The starting design is a nanobody that sits against a set of strands and adjoining loops on the arginine repressor of Enterobacterales.

Target sequence: MRISRLSSEKEQRQLELCQQLISHKSYHSQEQLRCDLKQHGFEAISQSTVSRLLKLLGVIKLRNAKGQKIYALSPLSLPKPNAARSVSEMVISVEHNSEFVMVHTVAGYGKAIAKILDHHAMAEILGVVAGSSVVWIAPREIRKTAQVHSRIVRVLGLT

Starting nanobody: QVQLQESGGGLVQAGGSLRLSCAASGSDFRIQLGGWYRQAPGKQREFVAISIGDGTRYAGSVKGRFTISRDNAKNTVYLQMNSLEPEDTAVYYCNVFIDDRRYWGQGTQVTVSA

The two are predicted to dock like this:
């Protein structure tokens, strides 16, 4: 990301810290993010400044499968999954059609979700494939696709 | 641009065999899921077979007669159709998952005469 529009050294450091915080923690409101920015040295930071930083970073507001609002960086700045950020919070939706269950994720989390599903060794799953932001799950029996969907929802902690 | 090249269809007598091929080009990514569907005149498109990872799944009407396989080096999915019956007459479509996207072939006609 290019930050050529920054007018001050203070704003540059706020932007860098904001990016680091969003990369390593899950935030469900701007107020939570503002509080952390204050604790890291920007005691007077306003909500309008936080909003401007998020806009400059290209941060996307999404609702995860738990109904929580989350803040995510653009795909070009994707963080590695880590323990400080619950993988279940990176799930946008879990859907199914007549043949497949599909998990949509924040970009960059598809393979991490697939590994979690593989770890649970669910016998009713024929196979799992993952892209950057989507995981497709083939049920062993098409008739049980809705049941597999429900099991995946539970495994991902979305109940 | 991903392009799918289907081949191997045609006219065959009952009891015969055909092998359908679906080769993907225009992507650095390999087929992760390969499948075949068919549509007979006046009927809805129906599932025939899929291959995903080490797993395969078949429609009951073709199980034991049809075999799906993939060749990752050629980025190609195959359907070996044995013991063909007139009821197998349909347009066969390959469907593949590559990276984040699902792609359909144009279809190839299979006609099984009595």
């Amino acid at each position: 990301m290019r930050i050529s529009r920054l007018s001050s050294e203070k704003e540059q450091r706020q932007l860098e810290l904001c990016q680091q915080l969003i990369s390593h923690k899950s935030y469900h409101s701007q107020e939570q993010l503002r509080c952390d920015l204050k604790q890291h040295g920007f005691e007077a930071i306003s909500q309008s400044t936080v909003s401007r930083l998020l806009k400059l970073l290209g941060v996307i507001k999404l609702r995860n499968a738990k109904g929580q609002k989350i803040y995510a960086l653009s795909p070009l700045s994707l963080p590695k999954p880590n323990a400080a950020r619950s993988v279940s919070e990176m799930v946008i939706s879990v859907e199914h059609n007549s043949e497949f269950v599909m998990v949509h994720t924040v970009a960059g989390y598809g393979k991490a979700i697939a590994k979690i599903l593989d770890h649970h060794a669910m016998a009713e799953i024929l196979g799992v494939v993952a892209g950057s932001s989507v995981v497709w799950i083939a049920p062993r029996e098409i008739r049980k696709t809705a049941q597999v969907h429900s099991r995946i929802v539970r495994v991902l902690g979305l109940t | 641009q991903v392009q799918l090249q289907e081949s191997g269809g045609g006219l065959v007598q009952a009891g015969g065999s055909l092998r359908l091929s679906c080769a993907a080009s225009g992507s650095d990514f390999r087929i992760q899921l390969g499948g075949w569907y068919r549509q007979a005149p006046g009927k809805q498109r129906e599932f025939v077979a899929i291959s995903i990872g080490d797993g395969t799944r078949y429609a009951g009407s073709v199980k034991g007669r049809f075999t799906i396989s993939r060749d990752n080096a050629k980025n190609t999915v195959y359907l070996q159709m044995n013991s063909l019956e007139p009821e197998d007459t349909a347009v066969y479509y390959c469907n593949v998952f590559i990276d984040d996207r699902r792609y359909w072939g144009q279809g190839t006609q299979v006609t099984v005469s009595a």

All structures and outcomes described here are computational predictions, and none has been measured. Residues are numbered sequentially along each chain, not by an antibody scheme.

From CDR1, Gln32 lies against target Val129 and hydrogen-bonds to the backbone of Ala130, while Leu33 meets target Phe100. In CDR2, Ile50 touches target Phe100 and Leu126, Ile52 covers target Leu126 through Val129 and Ala138, and Arg57 reaches target Pro139 and Ile142. CDR3 sets Phe97 against target Val129, Val134 and Trp136, Asp100 against the target loop around Ser132, and Arg102 against target Glu99 and Trp136. Framework residues Tyr37 and Phe47 meet target Glu99 and Ile142, respectively. This design is the first baseline, the best design so far, on which each trial is built and against which it is judged.

The first trial changes glutamine 32 to glutamate, aspartate 54 to glycine and phenylalanine 97 to tyrosine, and the calculation strongly disfavors the set. No reliable binding mode emerges. Position 54 has no steady partner, but the other substitutions bring a charge and a hydroxyl to the nonpolar surface around target Val129. Either could be costly, and their effects cannot be separated here.

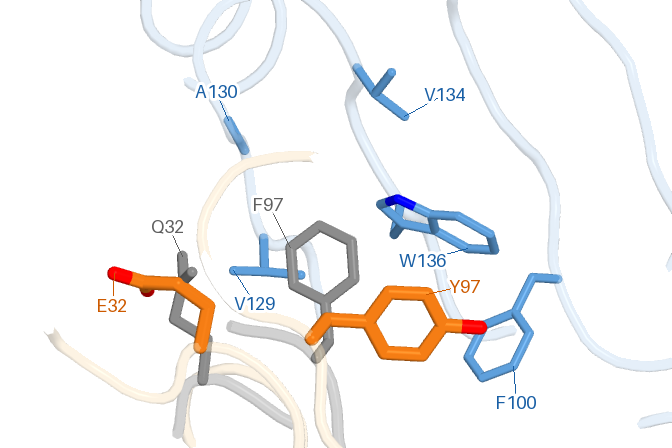
Positions 32 (glutamine to glutamate) and 97 (phenylalanine to tyrosine) near target Val129, Ala130, Val134 and Trp136, with old side chains gray, new ones orange and target residues blue. These views use one predicted model apiece and draw its polar contacts as dashes; the description keeps to bonds found in a majority of the models.

The second trial combines arginine 57 to phenylalanine, aspartate 99 to asparagine and arginine 102 to phenylalanine. The predicted effect is strongly negative, and the nanobody cannot be placed with confidence. Binder Asp99 only grazes target Gly131, whereas Arg57 hydrogen-bonds to the backbone of target Pro139 and Arg102 forms a salt bridge with target Glu99. Phenylalanine can make neither polar interaction, which may account for the result.

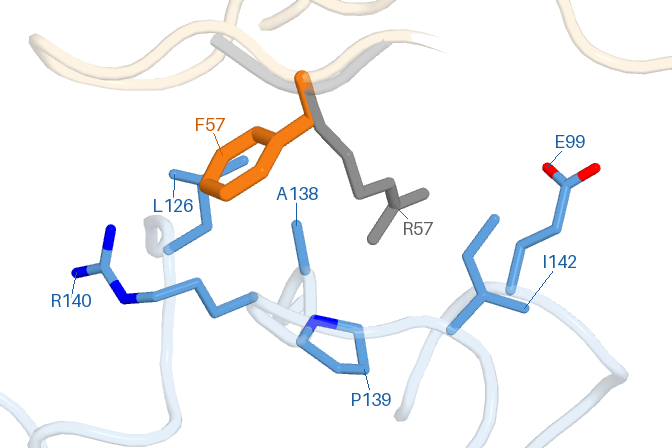
Arginine 57 to phenylalanine, overlaid on the earlier pose, near target Leu126, Pro139 and Ile142.

Next, arginine 102 to serine alone is heavily disfavored by the calculation, again with no dependable pose. The long arginine side chain can lie along target Trp136 while presenting its charge to Glu99. Serine is probably too short for either role.

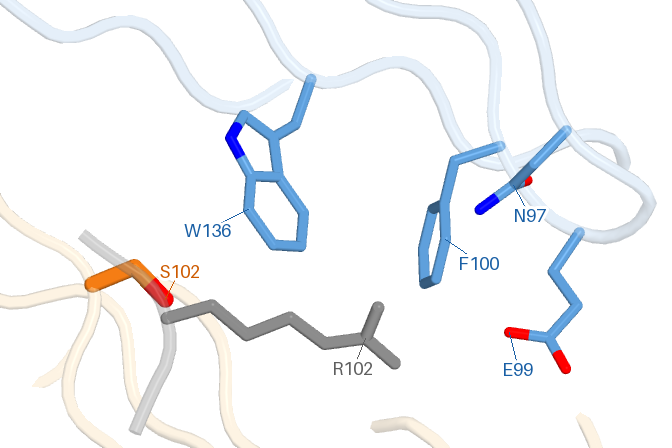
Arginine 102 to serine, with target Glu99, Phe100 and Trp136.

For isoleucine 50 to phenylalanine, the predicted effect is sharply negative. The CDR2 isoleucine rests on target Phe100 and Leu126, a nonpolar setting that should suit an aromatic ring, yet the variant finds no well-defined position. The ring may be hard to accommodate among these particular neighbors.

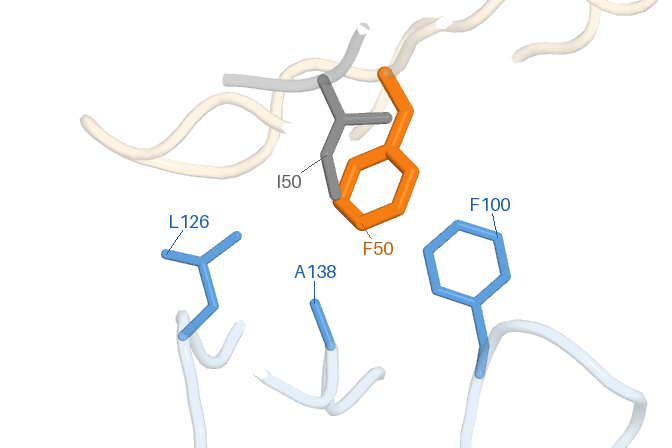
Isoleucine 50 to phenylalanine, with target Phe100, Leu126 and Ala138.

Changing glycine 55 to leucine is strongly disfavored by the calculation and leaves the binding mode uncertain. This CDR2 glycine only brushes target Leu126, so lost contact explains little. Glycine permits backbone angles that other residues resist, and the loop may depend on that freedom.

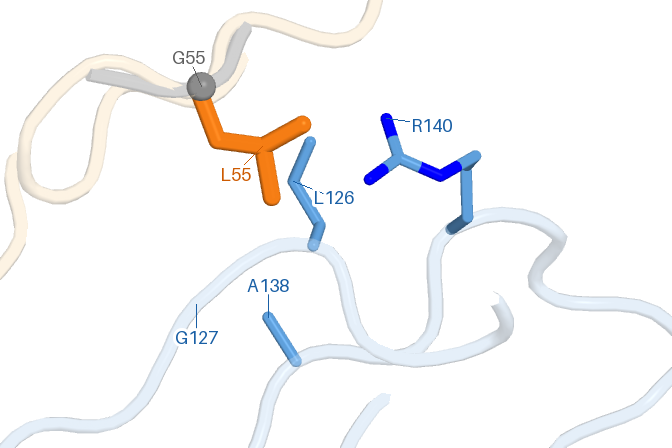
Glycine 55 to leucine, overlaid on the earlier pose, near target Leu126, Gly127 and Arg140.

With arginine 57 to glutamate, the predicted effect is large and negative, and no credible complex forms. The binder's arginine donates a hydrogen bond to the backbone of target Pro139 and leans on Ile142. Glutamate is shorter and, when charged, has no side-chain donor. Phenylalanine lacks one too, so both replacements are consistent with a need for a long donor here.

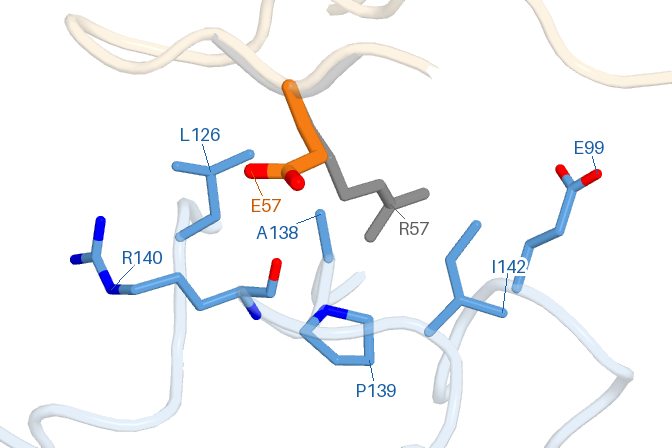
Arginine 57 to glutamate, overlaid on the earlier pose, near target Pro139, Arg140 and Ile142.

The seventh trial joins isoleucine 50 to phenylalanine, threonine 56 to isoleucine and phenylalanine 97 to leucine, and the predicted effect is essentially neutral. Binder Phe50 keeps target Phe100 and Leu126 and adds Ala138. Binder Leu97 retains target Trp136 but gives up Val129 and Val134, and position 56 still only skims target Leu126. Elsewhere, binder Asp99 gains hydrogen bonds to target Ser132, while binder Phe47 loses target Ile142.

Phenylalanine at 50 is therefore tolerated in this company, though not alone. A smaller residue at 97 might let the interface adjust, but no variant isolates that effect. The starting design remains the baseline.

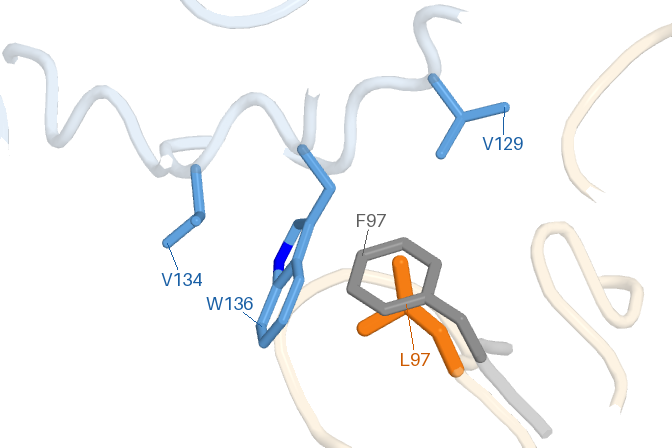
Phenylalanine 97 to leucine, with target Val129, Val134 and Trp136.

Replacing glutamine 32 with glycine is favored by the calculation. The CDR1 position gives up its hydrogen bond to the backbone of target Ala130 and keeps only a glancing contact with Val129, while binder Asp100 gains contact with target Ser133. The local contacts do not explain the gain, though a small shift that seats CDR3 better is possible. Gly32 is carried forward into the new baseline.

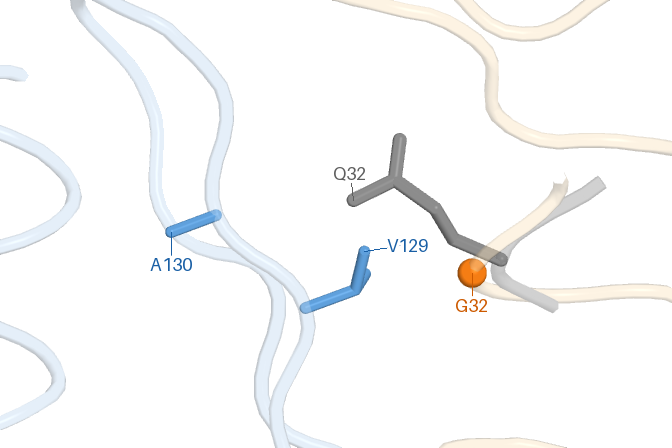
Glutamine 32 to glycine, with target Val129 and Ala130.

On this baseline, the predicted effect of arginine 102 to leucine is negative. The arginine now lies against target Phe100 and Trp136, and its salt bridge is no longer evident. Leucine keeps Trp136 but loses Phe100, and a new contact between binder Phe97 and target Ala130 does not compensate. Nonpolar bulk seems to replace only part of what arginine provides.

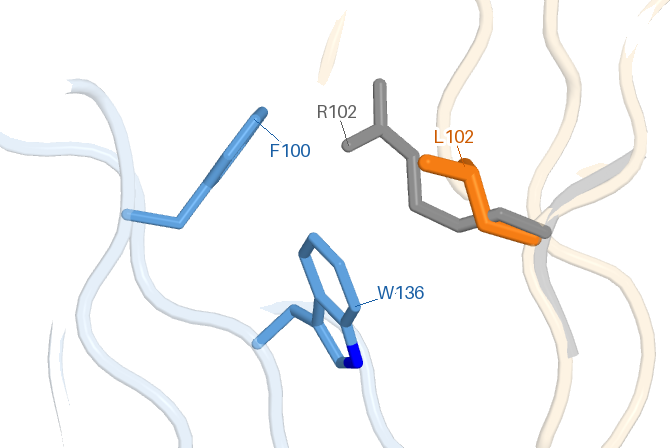
Arginine 102 to leucine, with target Phe100 and Trp136.

Changing glycine 32 to arginine is neither favored nor disfavored by the calculation. The new side chain rests on target Val129, which glycine hardly reaches, without any evident benefit. Since a long residue does about as well as the smallest, glycine's advantage over glutamine is unlikely to be simply a matter of size. Gly32 stays.

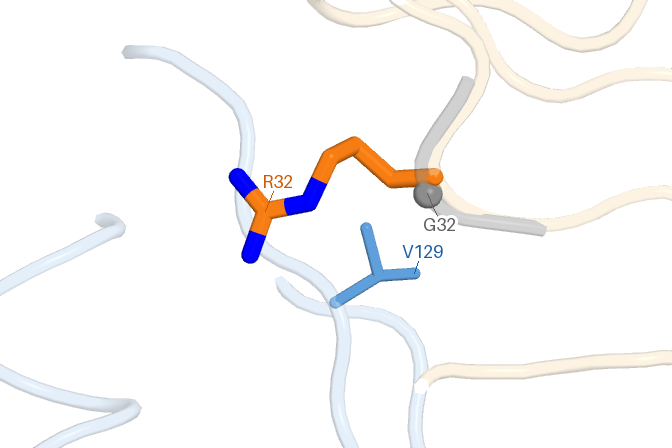
Glycine 32 to arginine, beside target Val129.

The eleventh trial changes phenylalanine 29 to glycine, leucine 33 to phenylalanine and aspartate 100 to asparagine. Together they are strongly disfavored by the calculation, which yields no trustworthy pose. Binder Phe29 has no steady target contact, and Leu33 lies on target Phe100 and Val129. Binder Asp100 hydrogen-bonds to the backbone of target Ser132 and Ser133 and to the Ser133 side chain. A carboxylate suits such a cluster of donors, and asparagine trades an accepting oxygen for a donor group. That is a plausible cause, although either CDR1 substitution could also contribute.

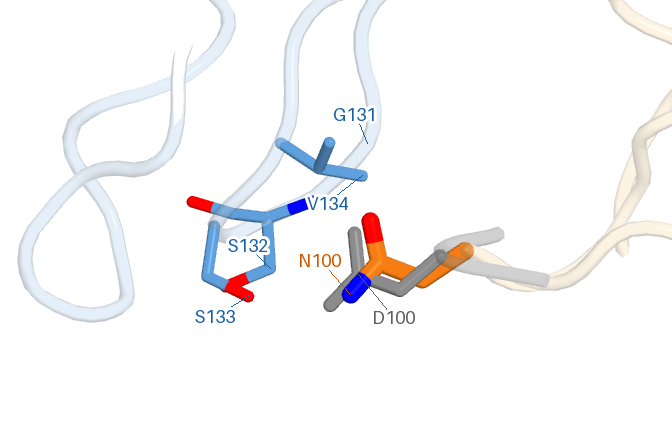
Aspartate 100 to asparagine, overlaid on the earlier pose, by the target stretch from Gly131 to Val134.

For arginine 102 to tryptophan, the calculation predicts a large negative effect. The indole touches target Trp136 but loses Phe100. Leucine has the same partner at a smaller cost, so the contacts do not explain the size of the drop. A broad, rigid ring may fit poorly where a flexible chain can adapt.

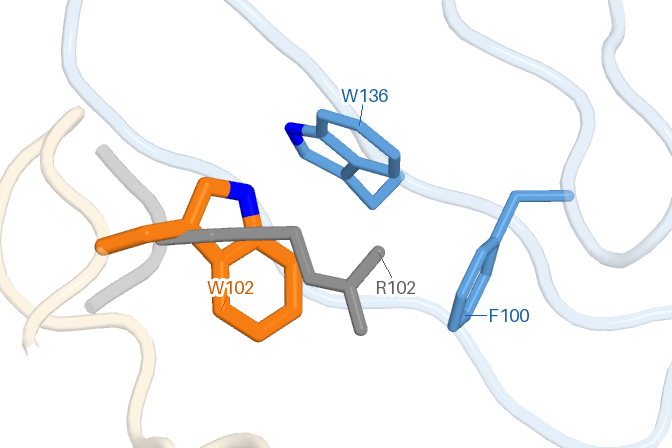
Arginine 102 to tryptophan, with target Phe100 and Trp136.

Arginine 102 to valine is heavily disfavored by the calculation, with no settled binding mode. Short and branched near the backbone, valine probably cannot span target Phe100 and Trp136. Every replacement tried at this position also removes the positive charge, so the roles of shape and charge remain entangled.

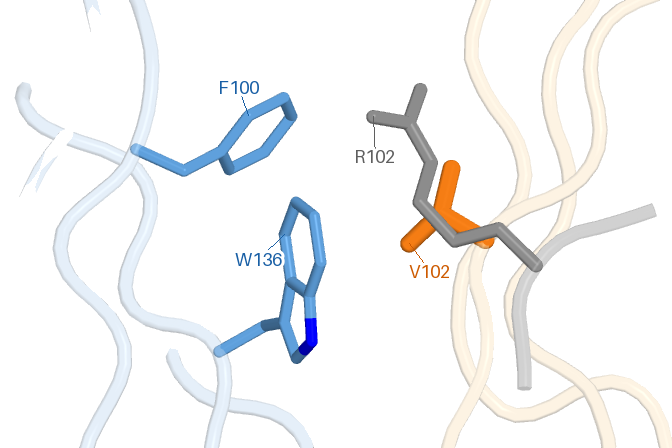
Arginine 102 to valine, with target Phe100 and Trp136.

The fourteenth trial brings together leucine 33 to isoleucine, isoleucine 50 to tryptophan and threonine 56 to isoleucine. The predicted effect is strongly negative, and the complex is left undefined. In the baseline, positions 33 and 50 both bear on target Phe100, while 56 is marginal. Crowding by tryptophan is a reasonable suspicion, given the result for phenylalanine alone at 50, but it is not tested separately.

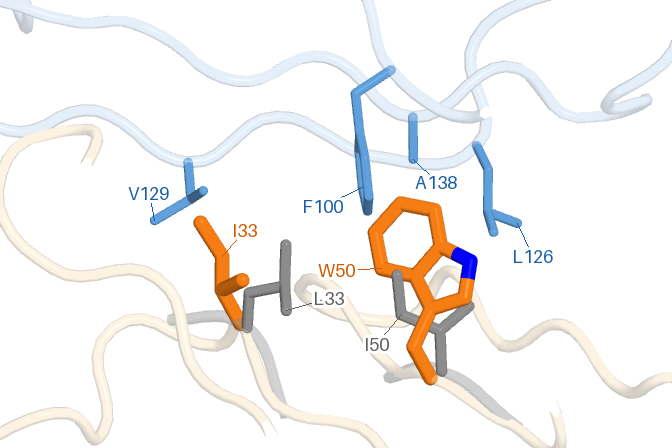
Isoleucine 50 to tryptophan and leucine 33 to isoleucine, overlaid on the earlier pose, near target Phe100, Leu126 and Val129.

Taken alone, phenylalanine 97 to tyrosine is disfavored by the calculation. The ring keeps target Val129 and Trp136, but exchanges its nonpolar contact with Val134 for a hydrogen bond to that residue's backbone. Binder Asp100 also gains a bond to that backbone while losing its packing against target Ser133. A buried hydroxyl must give up its water, and the new bonds apparently do not repay that cost and the altered packing.

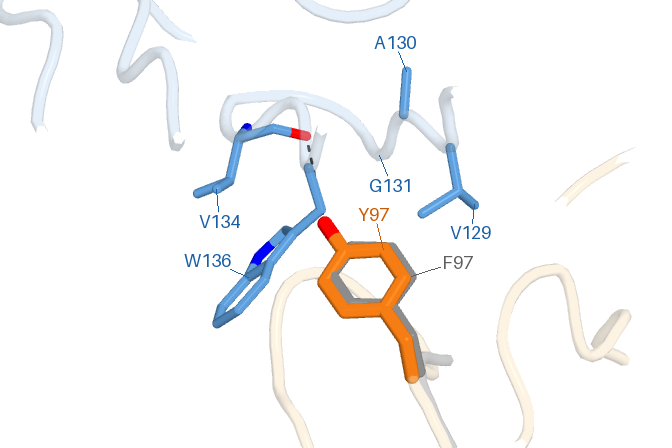
Phenylalanine 97 to tyrosine, with target Val129, Val134 and Trp136.

When leucine 33 to isoleucine is made by itself, the predicted effect is positive. The CDR1 side chain keeps target Phe100 and trades Val129 for Trp136. Binder Phe97 shifts from target Val129 and Val134 toward Phe100, binder Asp99 gains hydrogen bonds to target Ser132, and binder Asp100 loses target Gly131. The gain may come from nonpolar contact with both target aromatic rings, from the new polar bonds, or from both. Ile33 joins Gly32 in the baseline.

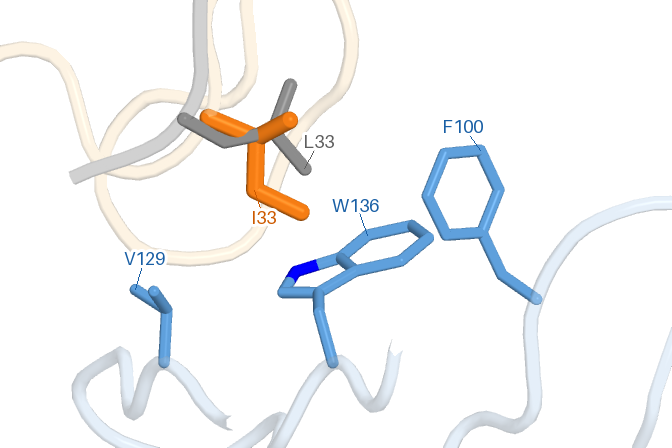
Leucine 33 to isoleucine, with target Phe100, Val129 and Trp136.

The next substitution, aspartate 99 to proline, is strongly disfavored by the calculation. The CDR3 aspartate bonds to both the backbone and side chain of target Ser132, whereas proline merely grazes target Val129, Ala130 and Gly131. Binder Ile33 also loses both its aromatic partners, and binder Asp100 loses its bond to the side chain of target Ser133. Such widespread losses suggest that proline's constrained backbone reshapes the loop and unsettles its neighbors.

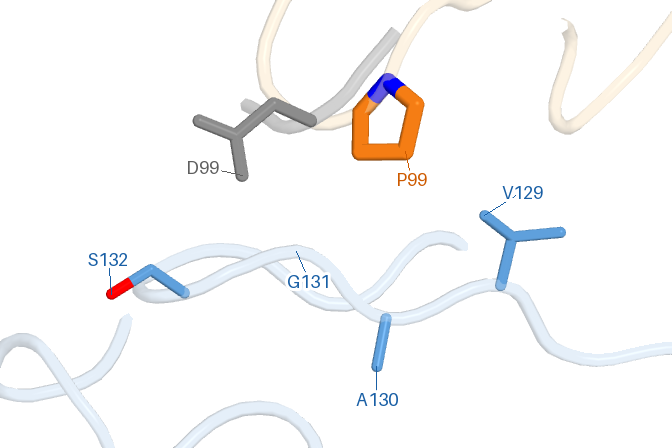
Aspartate 99 to proline, with the target stretch from Val129 to Ser132.

The eighteenth trial changes isoleucine 33 to phenylalanine, isoleucine 50 to leucine and aspartate 54 to arginine, and the combination is favored by the calculation. Binder Phe33 reaches target Phe100, Val129 and Trp136, uniting the partners of leucine and isoleucine. Binder Leu50 settles on target Phe100, which Ile50 only brushes in the baseline, and Arg54 has no steady partner. Binder Arg57 gains target Leu126, and binder Phe97 leaves target Phe100 to return to Val129 and Val134.

Binder Asp99 loses its bonds to target Ser132, so those bonds appear dispensable in this setting. Fuller nonpolar packing is a likely source of the gain, but no single substitution can take the credit. All three are kept.

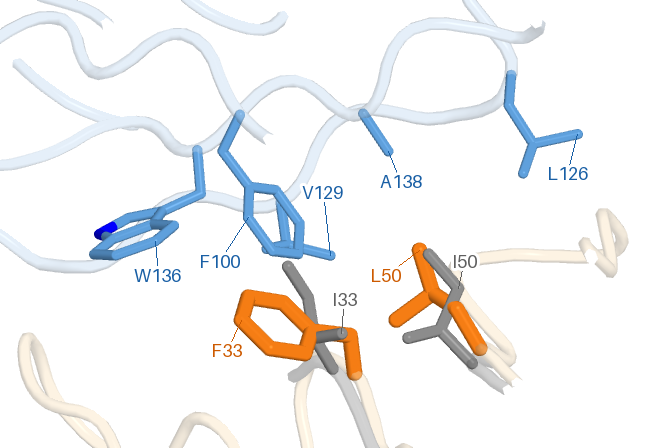
Isoleucine 33 to phenylalanine and isoleucine 50 to leucine, with target Phe100, Leu126, Val129 and Trp136.

This variant is the best overall, differing from the start by Gly32, Phe33, Leu50 and Arg54. The calculation favors it over the starting design by a wide margin and models its interface with confidence.

Final nanobody: QVQLQESGGGLVQAGGSLRLSCAASGSDFRIGFGGWYRQAPGKQREFVALSIGRGTRYAGSVKGRFTISRDNAKNTVYLQMNSLEPEDTAVYYCNVFIDDRRYWGQGTQVTVSA

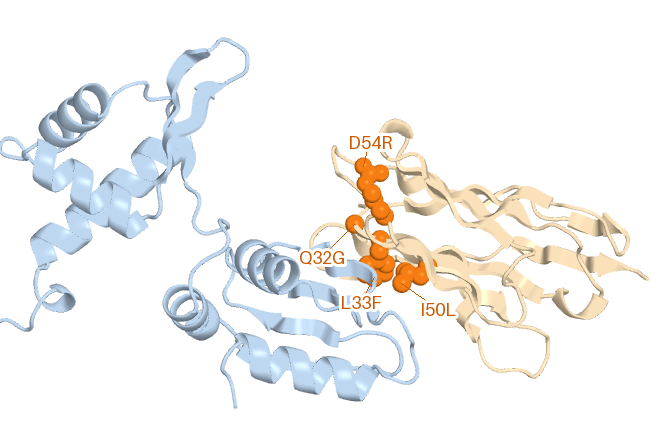
The final complex, with the target pale blue, the binder pale orange and side chains that differ from the start as orange spheres.

The predictions favor a binder that covers the target's nonpolar surface at Phe100, Leu126, Val129, Val134 and Trp136 with well-fitted hydrophobic side chains. In the best design these are Phe33, Leu50, Ile52 and Phe97, with isoleucine also favored over leucine at 33. Polar groups anchor the edges: binder Asp100 accepts hydrogen bonds from the target's Ser132 and Ser133 loop, and binder Arg57 donates one to the backbone of target Pro139. Arginine at 102, lying on target Trp136, is preferred to every replacement tried. Framework Tyr37 and Phe47 keep their contacts with target Glu99 and Ile142 but, like Ile52, are untested by substitution. Position 32 accepts glycine or arginine and does not need its original hydrogen bond.

The predictions argue against replacing Arg102, and against glutamate at 57, leucine at 55, proline at 99, a hydroxyl on the ring at 97, or an aromatic ring at 50 without accompanying changes. On this surface, complementary nonpolar packing with the polar anchors intact appears to count for more than additional hydrogen bonds.